A leucine closes the target chain shown here, and the heavy CDR-H3 loop of an antibody Fv is modelled right against it. The target is the molybdopterin synthase catalytic subunit from Pentapetalae. Every structure and outcome below is computed, and none comes from an experiment.

Target: MNSEDKTLVEIVDENKQIELAKYINYVSAPQAGAIATFSGTTRDTFEGKTVVELRYEAYVPMAIRNLKSICSSARSSWDLHSIAVAHRVGLVPVGETSVFISVSATHRADALDACKFLIDEL

Starting Fv: VH: EVQLVQSGAEVKKPGASVKVSCKASGYVFLWHDMHWVRQAPGQGLEWIGGIDTGDGETFYRRKFQGRVTMTADTSTSTVYMELSSLRSEDTAVYYCARVGEYHPDAFRYWGQGTLVTVSS VL: DVQVTQSPSSLSASVGDRVTITCRSSQSSSDDDGNDYFSWYLHKPGKAPQLLIYEADSRRSGVPDRFSGSGSGTDFTLTISSLQPEDFATYYCQQYYDNTYTFGQGTKVEIK

Folding the sequences together gives this model.
Amino acid sequence: MNSEDKTLVEIVDENKQIELAKYINYVSAPQAGAIATFSGTTRDTFEGKTVVELRYEAYVPMAIRNLKSICSSARSSWDLHSIAVAHRVGLVPVGETSVFISVSATHRADALDACKFLIDEL
Amino acid sequence: EVQLVQSGAEVKKPGASVKVSCKASGYVFLWHDMHWVRQAPGQGLEWIGGIDTGDGETFYRRKFQGRVTMTADTSTSTVYMELSSLRSEDTAVYYCARVGEYHPDAFRYWGQGTLVTVSS
Amino acid sequence: DVQVTQSPSSLSASVGDRVTITCRSSQSSSDDDGNDYFSWYLHKPGKAPQLLIYEADSRRSGVPDRFSGSGSGTDFTLTISSLQPEDFATYYCQQYYDNTYTFGQGTKVEIK
């Protein structure tokens, strides 16, 4: 396996919580000096907008391709070690994580900037 | 890469209807609303409305209610905007646009625009 | 209804100039958490608008750092610290409030 492209993208079933430690551990490495993370959670009050996604199995391959494409764009812009993205489908209960991003890099600026980019391009 | 590709320019007479399409690719179509924004000659940008592609729910600016209909075809990842009872002041470039998942406040991706000309 | 007033409507400037454009809304855009849902776009003839700034002061990735946004509540500012040849365009602010999107009238930035 090429160590250059350590990237994990997963679509997590509605009935499962995203296990955050899994993705942090995935991007951890002795040569990575920084890990940046983002946990997108469902709020109880803002505009009443709840993430409700249709549960078509045919869309999971497209979701993975899209997320991998965004991760590839981040690697073209910053010097990154590993990227992990987990996106949950279906109705996510208030306060639970609907998306988790973890990015590792040698330098904190790259990790932070890439993490922000990944969130913004969703 | 997110892409929004719109149908070609249209010329219509007053009183007619126009239907503009916007085909999305590079993302999960059902996960994101689609919006429409127009610019008349010499005018600024004006939001028309949007559609939730997941359930078909629409929301229109009050000015356009009764004249605009937005629909989504999930099998082709295409949104349509139909504007009826056209007037000369409806001459404009019409854009489809998508917001971000965590930033619904700003239009991050835009179609190339469709010129609709309404003239006698 | 929300009204967003953008000024000036046009300005003439030279490459290297500092340019300031302002918007004022009839309605505060701040949410309960203090986020200001105000954005800025660049628009050139024959092209789609381009998002520059969102949430008042957040620069979209890939936008040069000479563009900065500031402000809160009802008053917002876009600053271009050193105008470049590619920056001659029309700029729009936009507020998101109560599930609606309202654009300012635009500011045309022209070469002097």

Numbering runs sequentially along each chain, without an antibody scheme. Binder residues are marked heavy or light. At the start, heavy CDR-H3 meets the target's Ile119, Asp120, Glu121 and terminal Leu122, while heavy CDR-H1 lies across target Tyr59 and Ala63. Each mutant is compared with the template, the best design so far.

If we introduce heavy G54L+R108K and light N99W, should we expect the binder to improve?

Prediction: No, expect a decline. In the template, heavy Arg108 forms a salt bridge with target Glu121, light Asn99 hydrogen-bonds to target Glu47, and heavy Gly54 has no lasting contact. The mutant cannot be placed reliably, so the cause stays open.

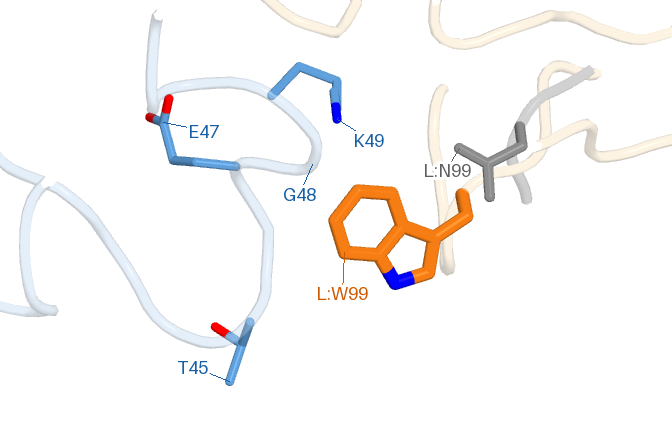
Light N99W near target Thr45, Glu47 and Lys49, with the old side chain gray, the new one orange and the target's residues blue. Throughout, dashed lines are the polar contacts of just the one model drawn; the text counts only contacts that most of the models share.

Evaluate heavy D33Y: better binder, worse binder, or equivalent?

Prediction: A worse binder is expected. Heavy Asp33, in CDR-H1, pairs with the positive charge of target Lys49. The mutant yields no dependable structure, but neutral tyrosine cannot keep that salt bridge, which probably explains the decline.

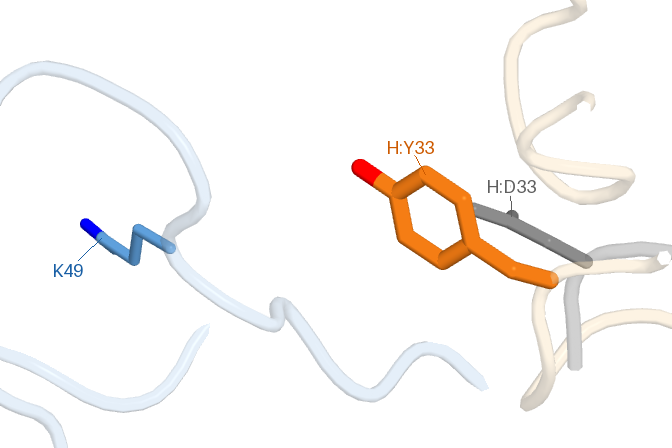
Heavy D33Y beside target Lys49.

Briefly, what do heavy G100E+R108W and light D98Y do to binding?

Prediction: They impair modelled binding. Heavy Gly100 only grazes target Leu122, and a glutamate there might repel the acidic residues nearby. Heavy Trp108 cannot keep the salt bridge to target Glu121, although replacing light Asp98 removes a like charge near target Glu47. With the mutant's placement uncertain, these effects remain guesses.

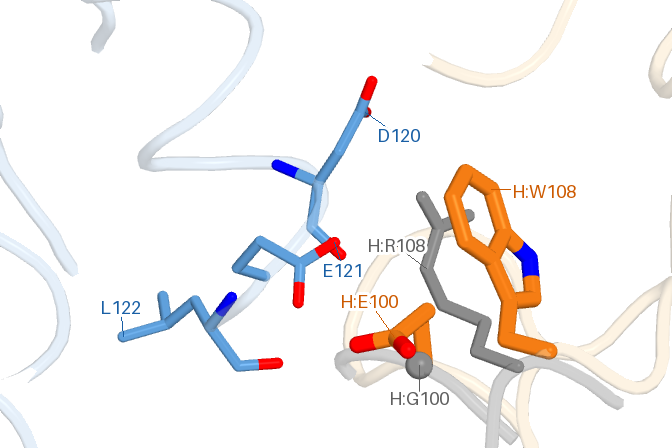
Heavy G100E+R108W with target Asp120, Glu121 and Leu122.

Should we expect heavy R108N with light Y97R to improve the binder?

Prediction: Yes, improvement is expected, and this mutant becomes the template. Heavy Asn108 gives up the salt bridge but keeps a hydrogen bond to the backbone of target Asp120. The binder shifts, heavy Arg98 gains a bond to the backbone of target Glu121, and heavy Tyr109 settles against that glutamate. Light position 97 has no stable contact before or after. The shorter asparagine may permit a better seating, though neither replacement is tested alone.

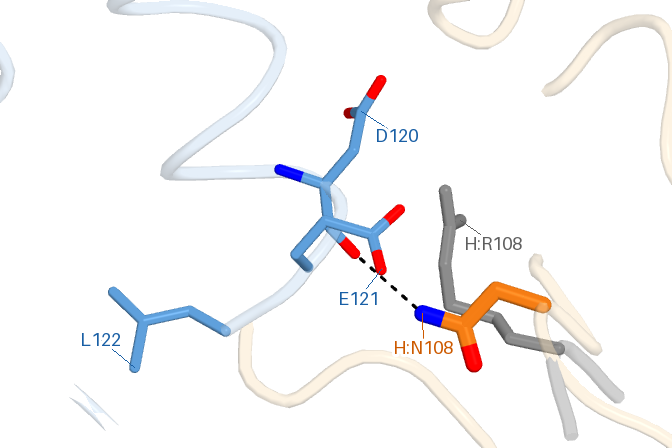
Heavy R108N with target Asp120, Glu121 and Leu122.

Evaluate heavy G100N+Y102F+H103F: better, worse, or equivalent?

Prediction: A better binder is expected, and all three replacements carry forward. Where glycine hardly reaches the target, heavy Asn100 hydrogen-bonds to the backbone of target Ile119, Asp120 and Leu122. Heavy Phe102 loses tyrosine's bond to target Ser98 but nestles among target Phe38, Val99 and Leu122. Heavy Phe103 rests on target Ile119, as the histidine does. The combination plausibly matches an amide to exposed backbone and nonpolar rings to a hydrophobic patch.

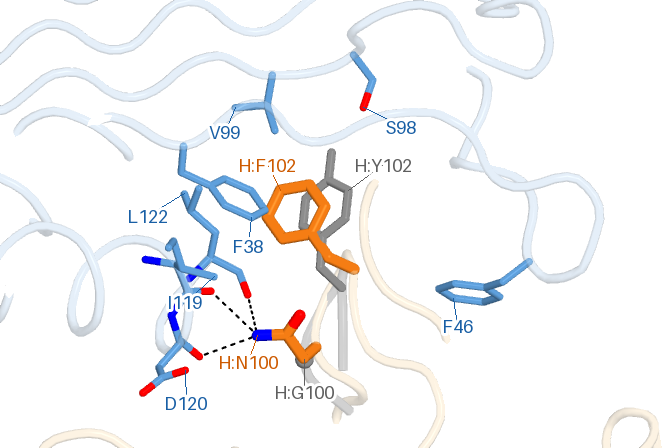
Heavy G100N+Y102F with target Phe38, Val99, Ile119, Asp120 and Leu122.

How do heavy N100G+E101P+F103H affect binding?

Prediction: They greatly impair computed binding. Glycine removes the amide of heavy Asn100, proline cannot make heavy Glu101's hydrogen bond to target His87, and histidine offers target Ile119 a more polar partner. Proline may also distort the loop, but no trustworthy pose emerges to show it.

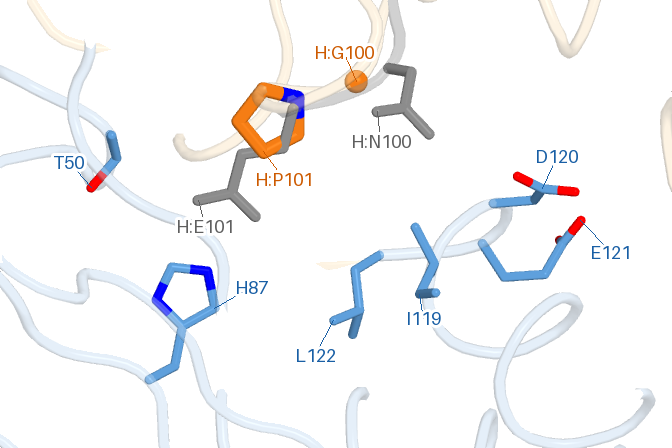
Heavy N100G+E101P with target His87 and Ile119 through Leu122.

If we introduce heavy F102W, should the binder improve?

Prediction: No, expect no meaningful change, so the template keeps phenylalanine. Tryptophan retains the contacts with target Phe38, Val99 and Leu122 and adds Ile119, while heavy Leu30 loses touch with target Tyr59. The patch seems to accept a larger ring without rewarding it.

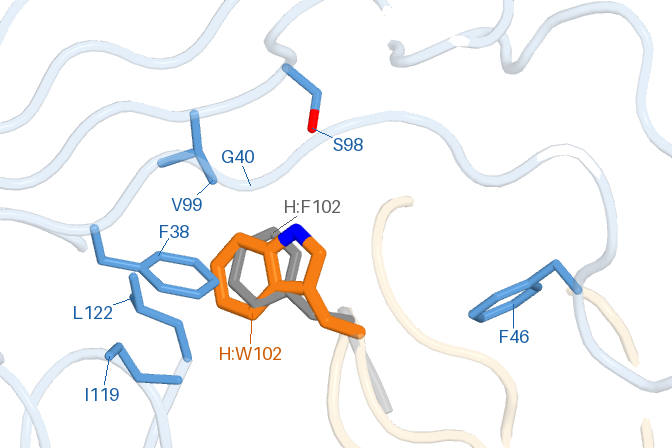
Heavy F102W among target Phe38, Val99, Ile119 and Leu122.

Is light R59K better, worse, or equivalent?

Prediction: Equivalent in modelled binding, and the template stands. Both residues at this CDR-L2 position make a backbone hydrogen bond to target Lys116. With that bond and the positive charge preserved, there is presumably little to distinguish them.

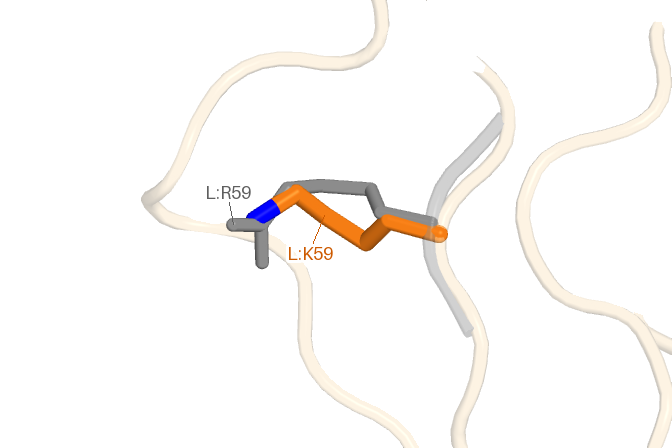
Light R59K, with no target residue near enough to draw.

Briefly, what do light Y37L+E55D+S58D do to binding?

Prediction: They improve computed binding and enter the template. Light Tyr37 gives up hydrogen bonds to target Arg43 and Thr45, light Glu55 gives up a salt bridge to that arginine, and none of the new residues holds a steady contact. Elsewhere, heavy Glu101 and Asn108 gain bonds to the backbone of target Leu122. The local contacts do not explain the gain, which may be indirect.

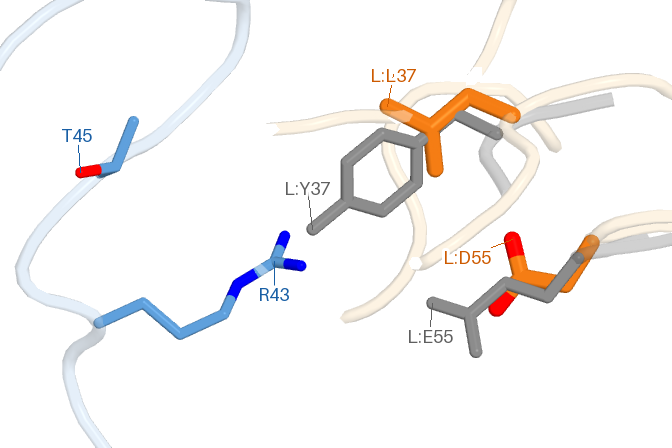
Light Y37L+E55D with target Arg43 and Thr45.

If we introduce heavy E101L, should we expect an improvement?

Prediction: Yes, improvement is expected, and leucine is kept. Heavy Glu101 touches target Tyr56 and hydrogen-bonds to His87. Leucine drops both contacts and leans against target Leu122, preserving the bond between their backbones. This lone replacement earns the credit, probably because a nonpolar side chain costs less to bury here than a charge.

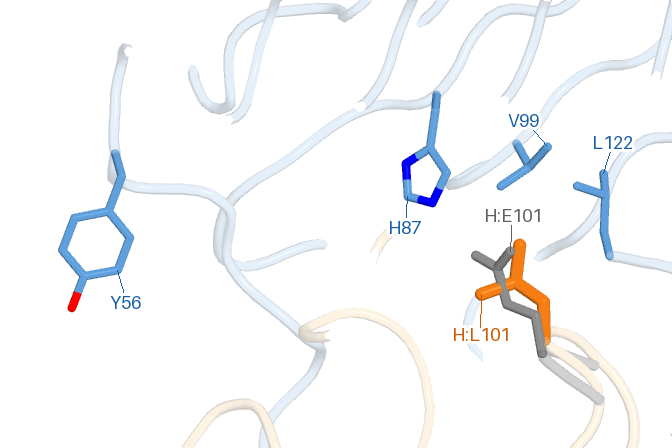
Heavy E101L with target Tyr56, His87, Val99 and Leu122.

Evaluate heavy W31Y+N108F with light D31E: better, worse, or equivalent?

Prediction: A far worse binder is expected. Heavy Trp31 spans target Ile11, Ala63, Leu67 and His87, whereas tyrosine reaches only the histidine. Heavy Phe108 lies against target Asp120 without asparagine's hydrogen bonds. Light Glu31 loses aspartate's salt bridge to target Arg43. Any of these could matter, and new packing around target Phe46 apparently fails to compensate.

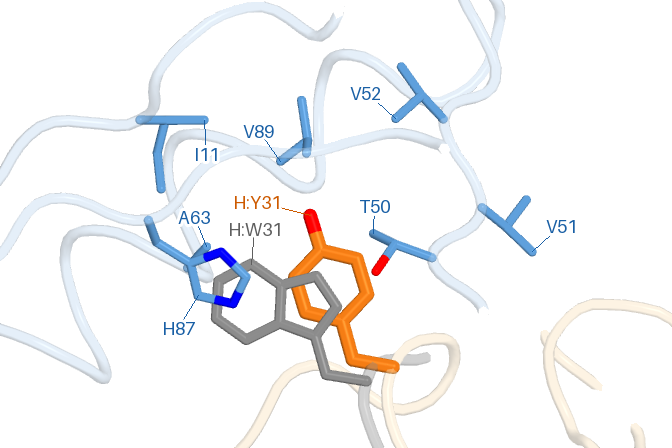
Heavy W31Y with target Ile11, Ala63 and His87.

What do heavy N100G+N108R and light D33N do to binding?

Prediction: They sharply impair modelled binding. Heavy Gly100 loses the bonds to the target's terminal backbone, the binder shifts, and heavy Phe102 leaves target Phe38 and Leu122. Heavy Arg108 regains its salt bridge to target Glu121, and light Asn33 removes a like charge near target Asp44. Better charge pairing seems unable to offset the lost fit.

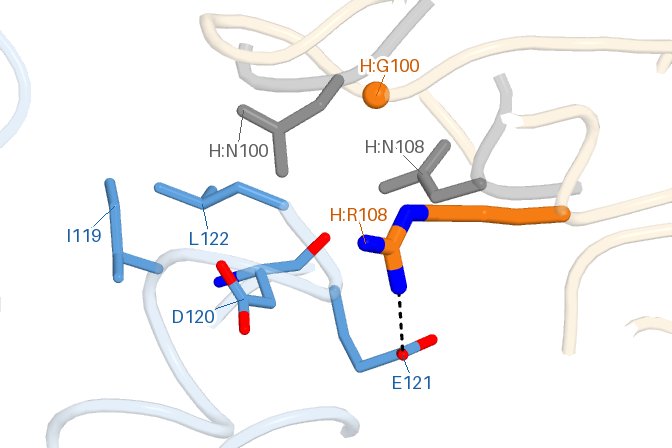
Heavy N100G+N108R with target Ile119 through Leu122.

Should we expect heavy R98P+F102N+F103E to improve the binder?

Prediction: No, expect a steep decline. Proline cannot supply heavy Arg98's bonds to the backbone of target Glu121 and Leu122. Polar side chains also replace both rings on the hydrophobic patch around target Ile119. Either loss is a plausible cause, though the mutant has no reliable pose.

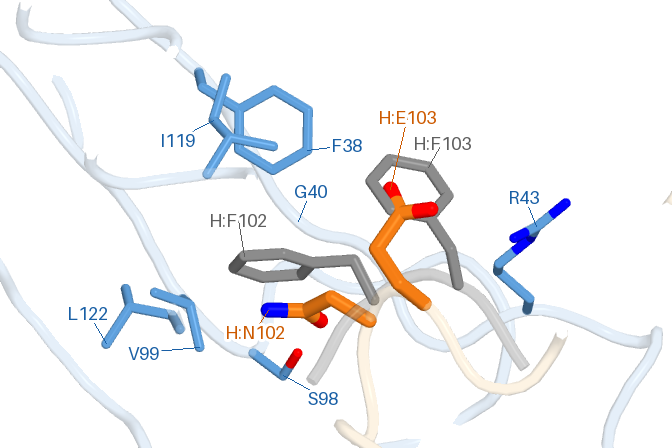
Heavy F102N+F103E, overlaid on the template's pose, with target Phe38, Val99, Ile119 and Leu122.

Evaluate heavy L30P+F59N+N108R: better, worse, or equivalent?

Prediction: A much worse binder is expected. Heavy Pro30 still meets target Tyr59, and heavy Asn59 loses only a glancing contact with target Lys49. Heavy Arg108 trades bonds to the target backbone for a salt bridge with Asp120. The binder shifts, and heavy Trp31 parts from target Ile11 and Leu67. Either proline's rigidity or arginine's length could drive that movement.

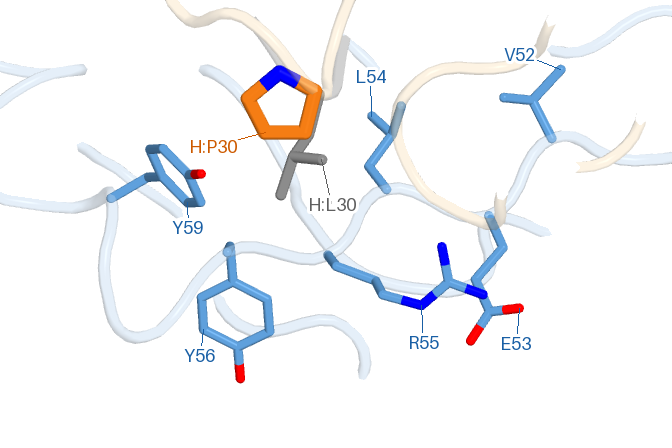
Heavy L30P with target Leu54, Tyr56 and Tyr59.

The best design carries heavy G100N+E101L+Y102F+H103F+R108N and light Y37L+E55D+S58D+Y97R. It is predicted to bind far better than the start, with moderate confidence in its modelled interface.

Final Fv: VH: EVQLVQSGAEVKKPGASVKVSCKASGYVFLWHDMHWVRQAPGQGLEWIGGIDTGDGETFYRRKFQGRVTMTADTSTSTVYMELSSLRSEDTAVYYCARVNLFFPDAFNYWGQGTLVTVSS VL: DVQVTQSPSSLSASVGDRVTITCRSSQSSSDDDGNDLFSWYLHKPGKAPQLLIYDADDRRSGVPDRFSGSGSGTDFTLTISSLQPEDFATYYCQQYRDNTYTFGQGTKVEIK

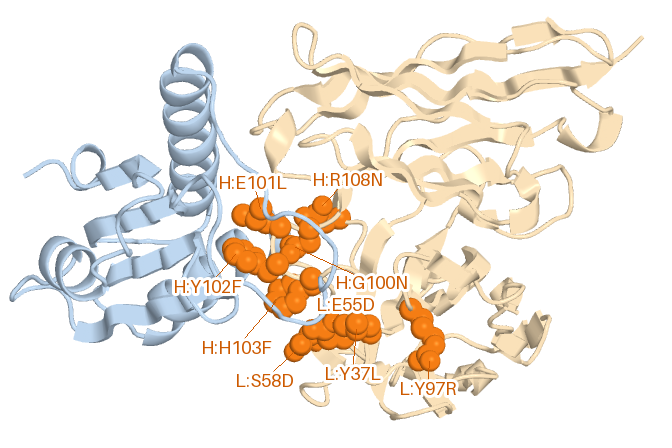
The whole final complex, with the target pale blue, the binder pale orange and side chains that differ from the start as orange spheres.

What does this target want, then? The predictions favor hydrogen bonds to its terminal backbone, from Ile119 to Leu122, supplied by heavy Arg98 and the compact amides of heavy Asn100 and Asn108. Beside these they favor nonpolar side chains: heavy Leu101 against target Leu122, phenylalanine or tryptophan at heavy 102 against target Phe38 and Val99, and heavy Phe103 on target Ile119. In CDR-H1, they favor keeping the broad ring of heavy Trp31 and the charge of heavy Asp33 opposite target Lys49.

Of these preferences, only those at heavy 33, 101 and 102 rest on single replacements. The combined mutants suggest avoiding glycine at heavy 100, long or bulky residues at heavy 108, prolines at the contacting positions tried, and polar side chains on the hydrophobic patch. An added salt bridge appears to be a poor trade if it disturbs the backbone bonds and the packing around them.